Researcher: How does a nanobody grip a site where acidic side chains lie beside nonpolar helical surface and a stretch of strand? The target is a pyrin domain-containing protein from Toxicofera.

Target: MIVNVRCTIENVLEDLTEDELRKFKANLRDYQVKPGYNNIPRGQLQKADALDLSDLLISFYNEDYAVEVAAAVLMASNCHPQAQRLLRAV

Starting nanobody: QVQLQESGGGLVQPGGSLRLSCAASGRVDSGAIASWFRQAPGKEREFVATAFLDTGTTFYADSVQGRFTVSRDNAKNTVYLQMNSLKPEDTAVYYCAIRNFIGRGYSEPYWGQGTQVTVSS

The two are predicted to dock like this:
């Protein structure tokens, strides 16, 4: 069975409160991505909901790196249960 | 197919150390995720650590952060869990799991059979 990464990321991000989501977006904007990738511009993040974020993460980072980025940003945003859930689910 | 065999468990005193090994036979892709879980009697399986094998990025459960380290030997197709400053609450069967990246997602996890770690004075 193949785990759909985009849907998994979306479901985890839907569990965040408004304050947690705001912090997630700020940390995602500033996250130091590996060579070959670019940060998502602030303008695209500002009004993004969980679905939008899951699409942006996949679009910018592809399915494999997007999982790592999402987990790291969740951890930096003090959303440890959600990061662990993501790492378990993928 | 990937088959996993954990080893290195045992009985150790509080404050001691153990190094668990997870030897894989078969193909483990560079984009794979390796994880460690543990399960104590009567409890649900608990996340311990994850490593993204391509980047080397690691994540740890809060209860083990700073005490446990995941590492990899690509030449031996083996993932390790170095466990330091062990506590009685670390007593559990430890399982490794590997997921290969298969395009648009990850495979189902390949699981080992587990290795018992007992921390007791």
């Amino acid at each position: 069975m193949i785990v759909n990464v985009r849907c998994t990321i979306e479901n985890v991000l839907e569990d965040l409160t408004e304050d947690e989501l705001r912090k997630f977006k700020a940390n995602l904007r500033d996250y130091q991505v590996k060579p070959g990738y670019n940060n998502i511009p602030r303008g695209q993040l500002q009004k993004a909901d969980a679905l939008d974020l899951s699409d942006l993460l996949i679009s910018f980072y592809n399915e494999d790196y997007a999982v790592e980025v999402a987990a790291a940003v969740l951890m930096a945003s003090n959303c440890h249960p959600q990061a662990q859930r993501l790492l378990r689910a993928v | 197919q990937v088959q996993l065999q954990e080893s290195g468990g045992g009985l150790v005193q509080p404050g001691g150390s153990l190094r668990l090994s997870c030897a894989a036979s078969g193909r483990v892709d560079s984009g794979a995720i390796a994880s460690w879980f543990r399960q104590a009697p009567g409890k649900e399986r608990e996340f311990v650590a994850t490593a993204f094998l391509d980047t080397g990025t690691t994540f740890y459960a809060d209860s083990v952060q700073g005490r446990f380290t995941v590492s990899r030997d690509n030449a031996k197709n083996t993932v390790y869990l170095q466990m330091n400053s062990l506590k009685p609450e670390d007593t559990a069967v430890y399982y490794c799991a590997i997921r290969n990246f298969i395009g648009r997602g990850y495979s189902e996890p390949y699981w080992g059979q587990g290795t018992q770690v007992t921390v007791s004075s």

Modeller: It has to cover the nonpolar surface while accommodating those charges. Every structure and outcome here is computed, with no binding measured. Numbering runs sequentially along each chain, not by an antibody scheme.

Researcher: In the binder's CDR2, Phe52 rests on target Val67, Glu68 and Leu87, and Phe59 on Ala71, Ala72, Met75 and Leu87. True or false: F52S/F59W weakens predicted binding.

Modeller: True, greatly. No reliable pose emerges. Serine may leave a gap, or tryptophan may crowd the helices.

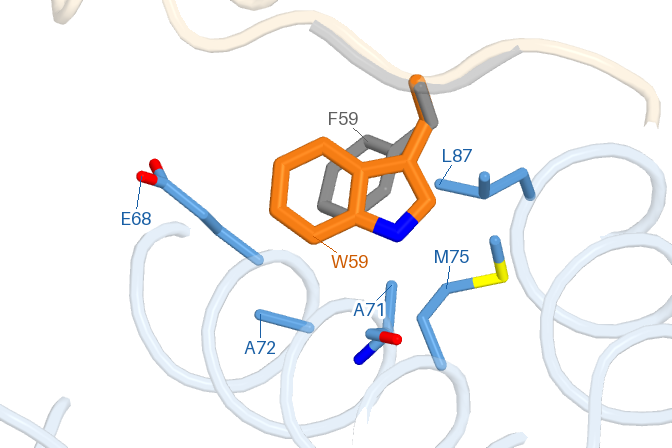
F59W overlaid on the earlier pose near target Ala71, Met75 and Leu87, with old side chains gray, new orange and target residues blue. These views use one predicted model apiece and draw its polar contacts as dashes; a bond that most other predictions lack is treated as absent in the text.

Researcher: In CDR3, Ile102 contacts target Ile2, and Ser107 grazes Met1. Would you expect I102V/S107T to help engagement?

Modeller: Yes, it is predicted to help, and becomes the baseline. Val102 only brushes Ile2, Thr107 skims Met1, Ile2 and Val90, and binder Arg104 loses its salt bridge to Glu63. These contacts don't explain the gain.

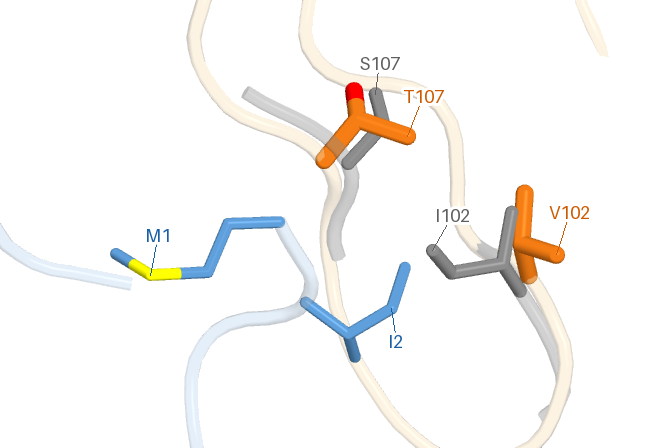
I102V/S107T beside target Met1 and Ile2.

Researcher: Binder Thr55 hydrogen-bonds to target Glu68, and Arg104 lies against Glu63. Might T55Y/R104H be expected to bind more poorly?

Modeller: Yes, much poorer binding is expected. His104 hydrogen-bonds to Glu63, but Tyr55 leaves Glu68 for Lys34, and framework Asp62 stops resting on target His80. Tyrosine may be too long to replace threonine's bond.

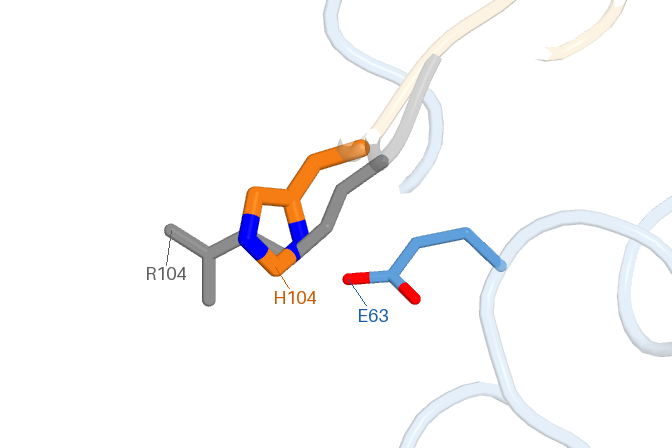
R104H beside target Glu63.

Researcher: In CDR3, Arg99 hydrogen-bonds to the backbone of target Arg88 and Val90, while Arg104 touches Glu63. True or false: with R99N/R104G, predicted binding falls below the baseline.

Modeller: True, far below, with no dependable pose. Asparagine is probably too short to reach that backbone, though glycine may contribute.

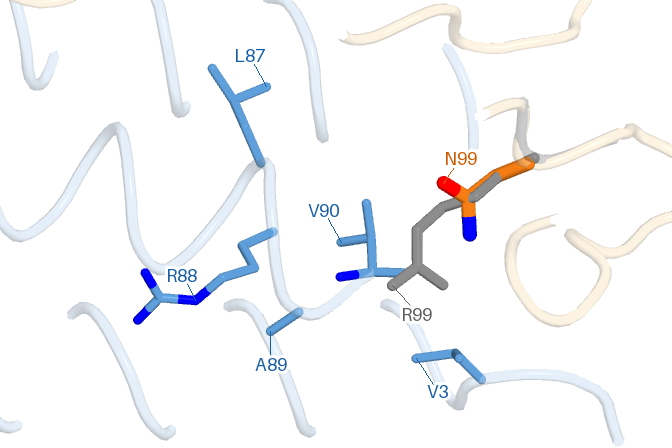
R99N overlaid on the earlier pose near target Arg88 and Val90.

Researcher: Binder Asp54 forms a salt bridge with target Lys34, and Phe101 covers Glu63 and Asp64. True or false: D54K/F101L makes a weaker predicted binder.

Modeller: False, it is predicted to be stronger, and both mutations stay. Lys54 pairs with Asp64, which Leu101 also touches. Framework Phe47 reaches Leu87, and Arg104 gains a backbone hydrogen bond with Val5. Positive charge plausibly suits this acidic patch, but neither mutation is isolated.

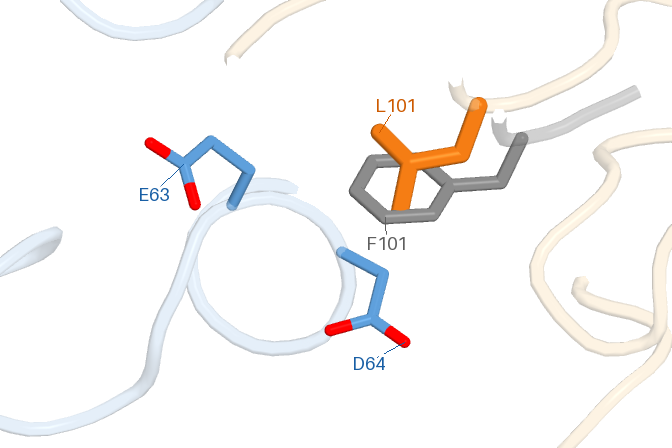
F101L beside target Glu63 and Asp64.

Researcher: Binder Phe52 spans Val67, Glu68 and Leu87, while Glu108 lies against target Met1, bonded backbone to backbone. Would you expect F52L/E108S to help?

Modeller: No, it should hinder engagement badly. Ser108 keeps the backbone bond, but Leu52 retains only Glu68. Leucine apparently cannot cover the nonpolar surface that the ring does.

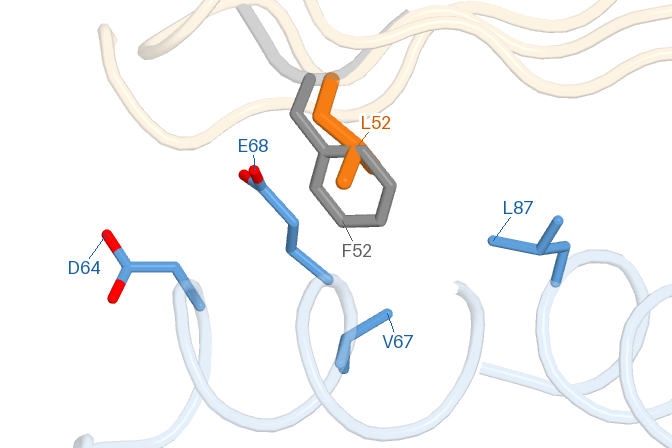
F52L near target Val67, Glu68 and Leu87.

Researcher: Phe52 has those same partners, and binder Val102 touches Ile2. Might F52H/V102F be expected to bind more poorly?

Modeller: Yes, far more poorly in the prediction, which settles on no trustworthy pose. Histidine may be too polar for that patch, or phenylalanine too bulky beside Ile2.

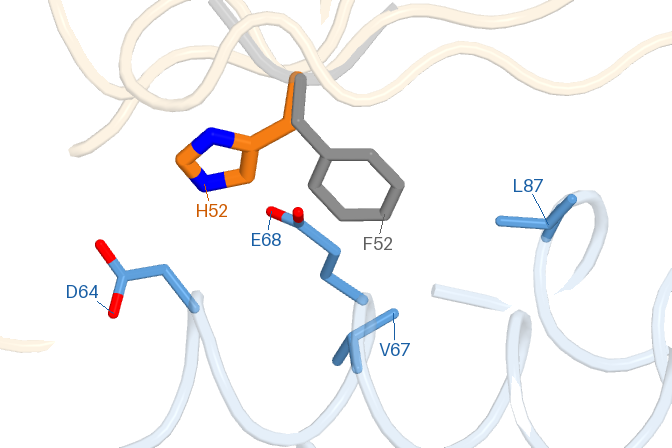
F52H overlaid on the earlier pose near target Val67, Glu68 and Leu87.

Researcher: Binder Arg104 touches Glu63 and pairs its backbone with Val5, as Glu108 does with Met1. True or false: with R104G/E108P, predicted binding no longer matches the baseline.

Modeller: False, it is about equal, and the baseline stands. Gly104 keeps the Val5 bond, and Pro108, lacking an amide hydrogen, touches Met1 without bonding. Both original side chains seem dispensable, which points toward Arg99 in the earlier R99N/R104G step.

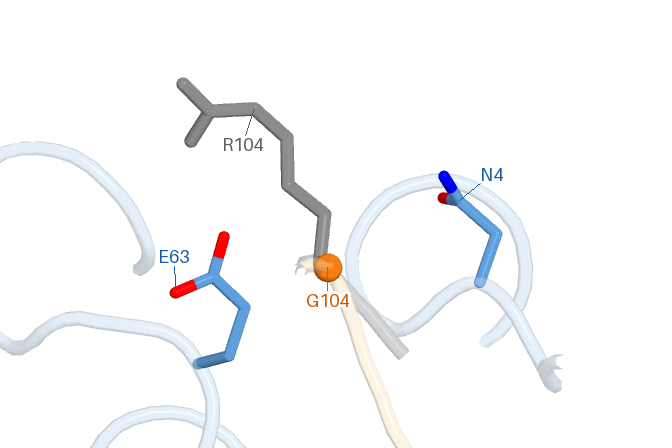
R104G near target Asn4 and Glu63.

Researcher: Binder Tyr106 pairs its backbone with target Val3 and leans on Val5 and Val90, while Phe52 covers its helical patch. True or false: F52H/Y106L weakens predicted binding.

Modeller: True, severely, and no credible pose appears. Removing either ring could uncover nonpolar surface, so the blame cannot be divided.

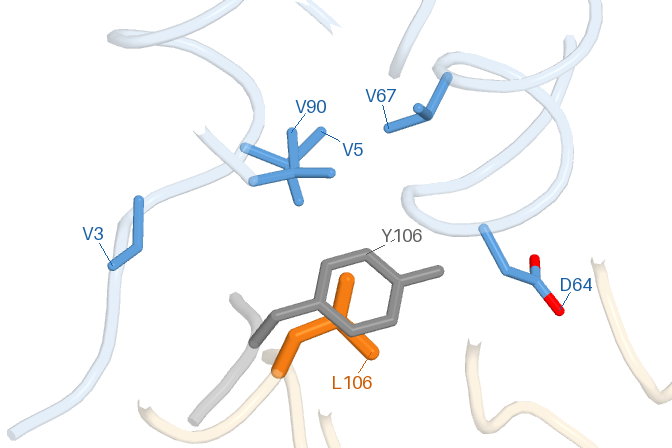
Y106L overlaid on the earlier pose near target Val3, Val5 and Val90.

Researcher: Binder Leu101 touches Asp64, and Arg104 contacts Glu63 and Val5. Would you expect L101F/R104F to help?

Modeller: No, it is predicted to hinder. Both rings meet Glu63, Phe101 also touches Asp64, and the backbone bond to Val5 disappears. Since glycine keeps that bond, bulky rings may be displacing the loop.

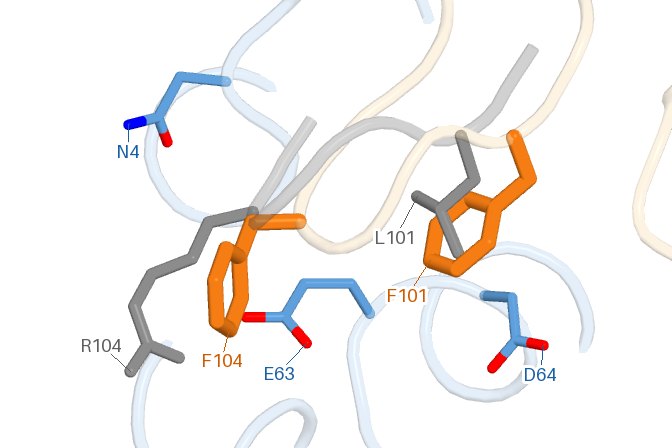
L101F/R104F near target Asn4, Glu63 and Asp64.

Researcher: Binder Gly105 skims the target from Ile2 to Val5, next to Tyr106 on Val5 and Val90. Might G105S/Y106S be expected to bind more poorly?

Modeller: Yes, a large loss is expected. Ser105 contacts Ile2, which Val102 loses. Ser106 keeps the Val3 backbone bond but leaves Val5 and Val90, suggesting that backbone pairing alone is insufficient.

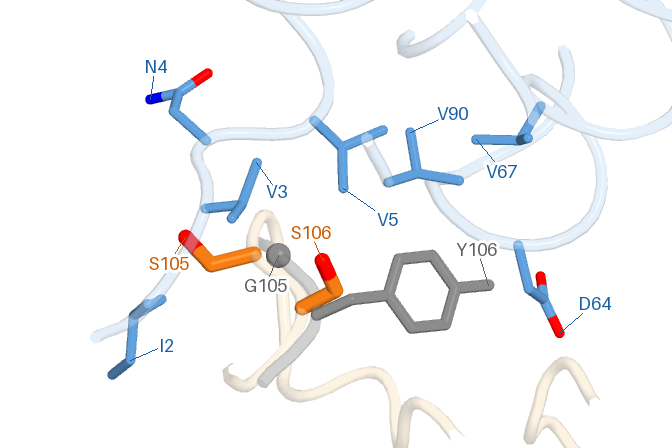
G105S/Y106S near target Ile2, Val3, Val5 and Val90.

Researcher: Ile33 in CDR1 grazes target Val90, and Phe59 covers Ala71, Ala72, Met75 and Leu87. True or false: with I33M/F59L, predicted binding falls short of the baseline.

Modeller: True, it is predicted to bind less well. Met33 settles against Val90 and Tyr106 reaches Val67, but Leu59 keeps only the alanines. Losing Met75 and Leu87 probably outweighs those additions.

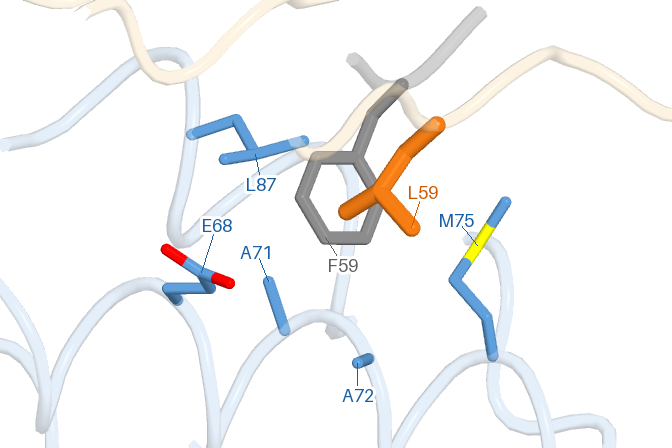
F59L near target Ala71, Ala72, Met75 and Leu87.

Researcher: Binder Phe52 and Thr55 both meet Glu68, the ring also touching Val67 and Leu87. True or false: F52P/T55S makes a weaker predicted binder.

Modeller: True, by a wide margin, with no convincing pose. Serine keeps a hydroxyl, so proline is the likelier cause, removing the ring and constraining the backbone.

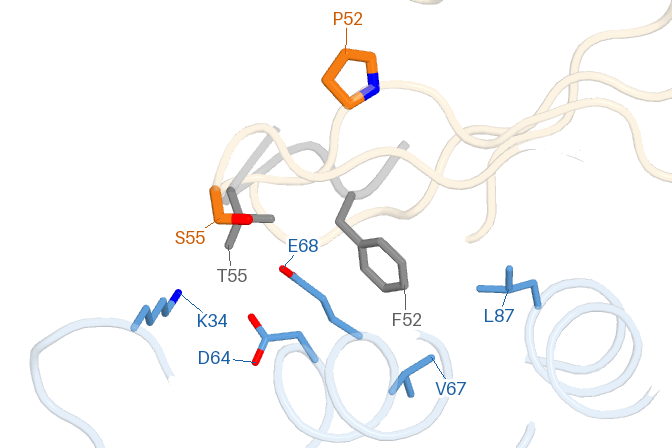
F52P/T55S overlaid on the earlier pose near target Lys34, Val67, Glu68 and Leu87.

Researcher: Gly31 in CDR1 brushes target Asp64, and Thr57 in CDR2 hydrogen-bonds to Glu68. Would you expect G31K/T57G to help?

Modeller: Yes, it should help, and it becomes the baseline. Lys31 lies against Asp64, Lys54 loses its bridge there, and Leu101 shifts to Glu63. Gly57 hardly meets Glu68, but Phe59 now reaches it, and Thr107 contacts Ile2. Lysine may complement the acidic surface, or glycine may let CDR2 settle.

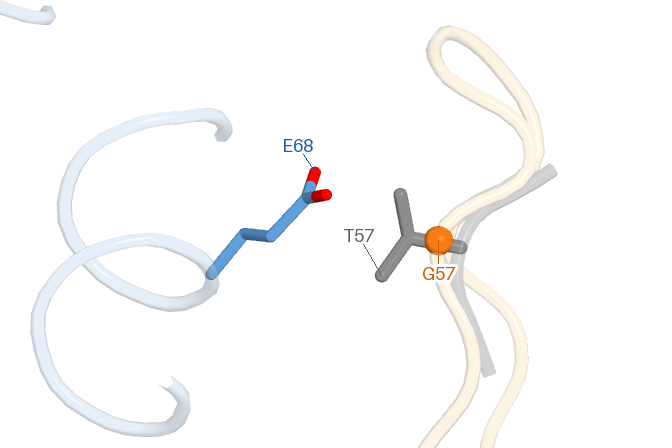
T57G beside target Glu68.

Researcher: Binder Val102 touches Ile2, and Tyr106 still covers Val5 and Val90. Might V102I/Y106A be expected to bind more poorly?

Modeller: Yes, much poorer binding is expected. Ile102 finds no stable partner, Ala106 keeps only the Val3 backbone bond, and Arg99 loses its bond to Arg88. Lys54 regains Asp64, but that apparently cannot offset the missing ring.

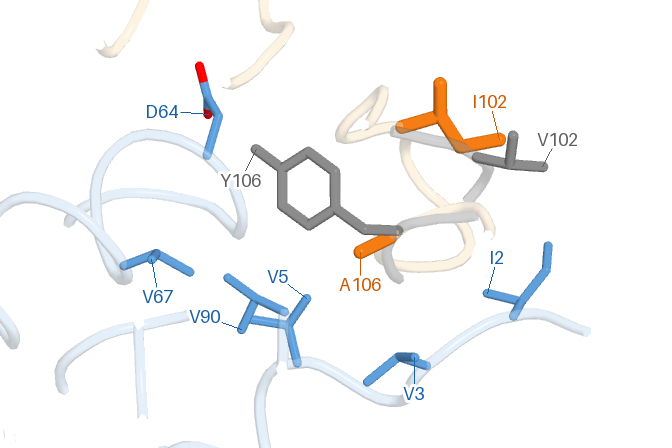
V102I/Y106A near target Ile2, Val3, Val5 and Val90.

Researcher: Binder Arg99 bonds to the backbone of Arg88 and Val90, and Tyr106 also touches Val90. True or false: with R99L/Y106H, predicted binding no longer matches the baseline.

Modeller: True, it is predicted to be far weaker, in a different pose. Leu99 lands on Met75, Ala83 and Gln84, and His106 makes a backbone hydrogen bond to Gln84. Leucine cannot replace arginine's hydrogen bonds, which may help hold the original orientation.

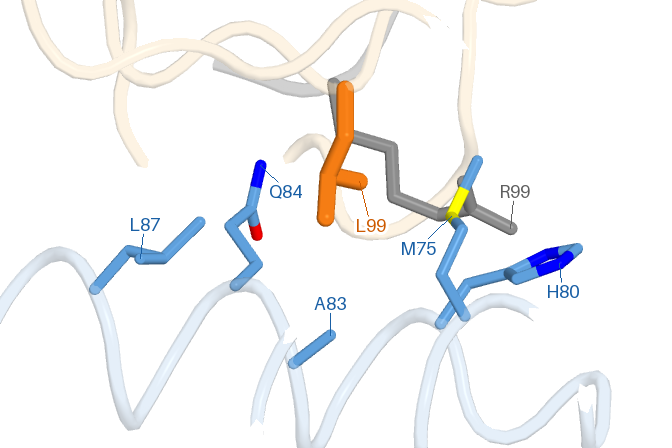
R99L near target Met75, Ala83 and Gln84, with the old binder overlaid on the new pose.

Researcher: Which design is best overall, and what does this target want?

Modeller: The design carrying G31K/D54K/T57G/F101L/I102V/S107T has a confidently modelled interface and is predicted to bind far better than the start.

Final nanobody: QVQLQESGGGLVQPGGSLRLSCAASGRVDSKAIASWFRQAPGKEREFVATAFLKTGGTFYADSVQGRFTVSRDNAKNTVYLQMNSLKPEDTAVYYCAIRNLVGRGYTEPYWGQGTQVTVSS

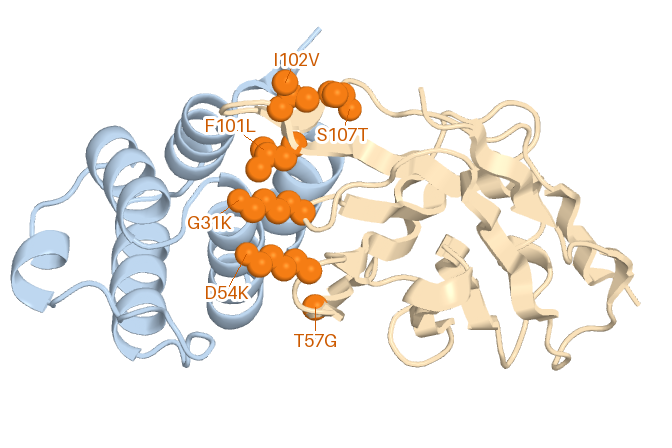
The final complex, with the target pale blue, the binder pale orange and changed side chains as orange spheres.

The predictions favor phenylalanine at binder positions 52 and 59 over the target's helices around Leu87, tyrosine at 106 over Val5 and Val90, and arginine at 99 reaching the C-terminal backbone. They also favor Thr55 bonded to Glu68, CDR3 backbone pairing with Met1, Val3 and Val5, and lysines near the acidic patch. Framework Phe37, Phe47 and Asp62 complete the interface at Arg88, Gln84 and His80.

Positions 104 and 108 tolerate some change. Avoid shrinking the aromatic anchors or making them polar, shortening Arg99, and crowding Glu63 with rings. Because the mutations come in pairs, each single-position preference remains an inference.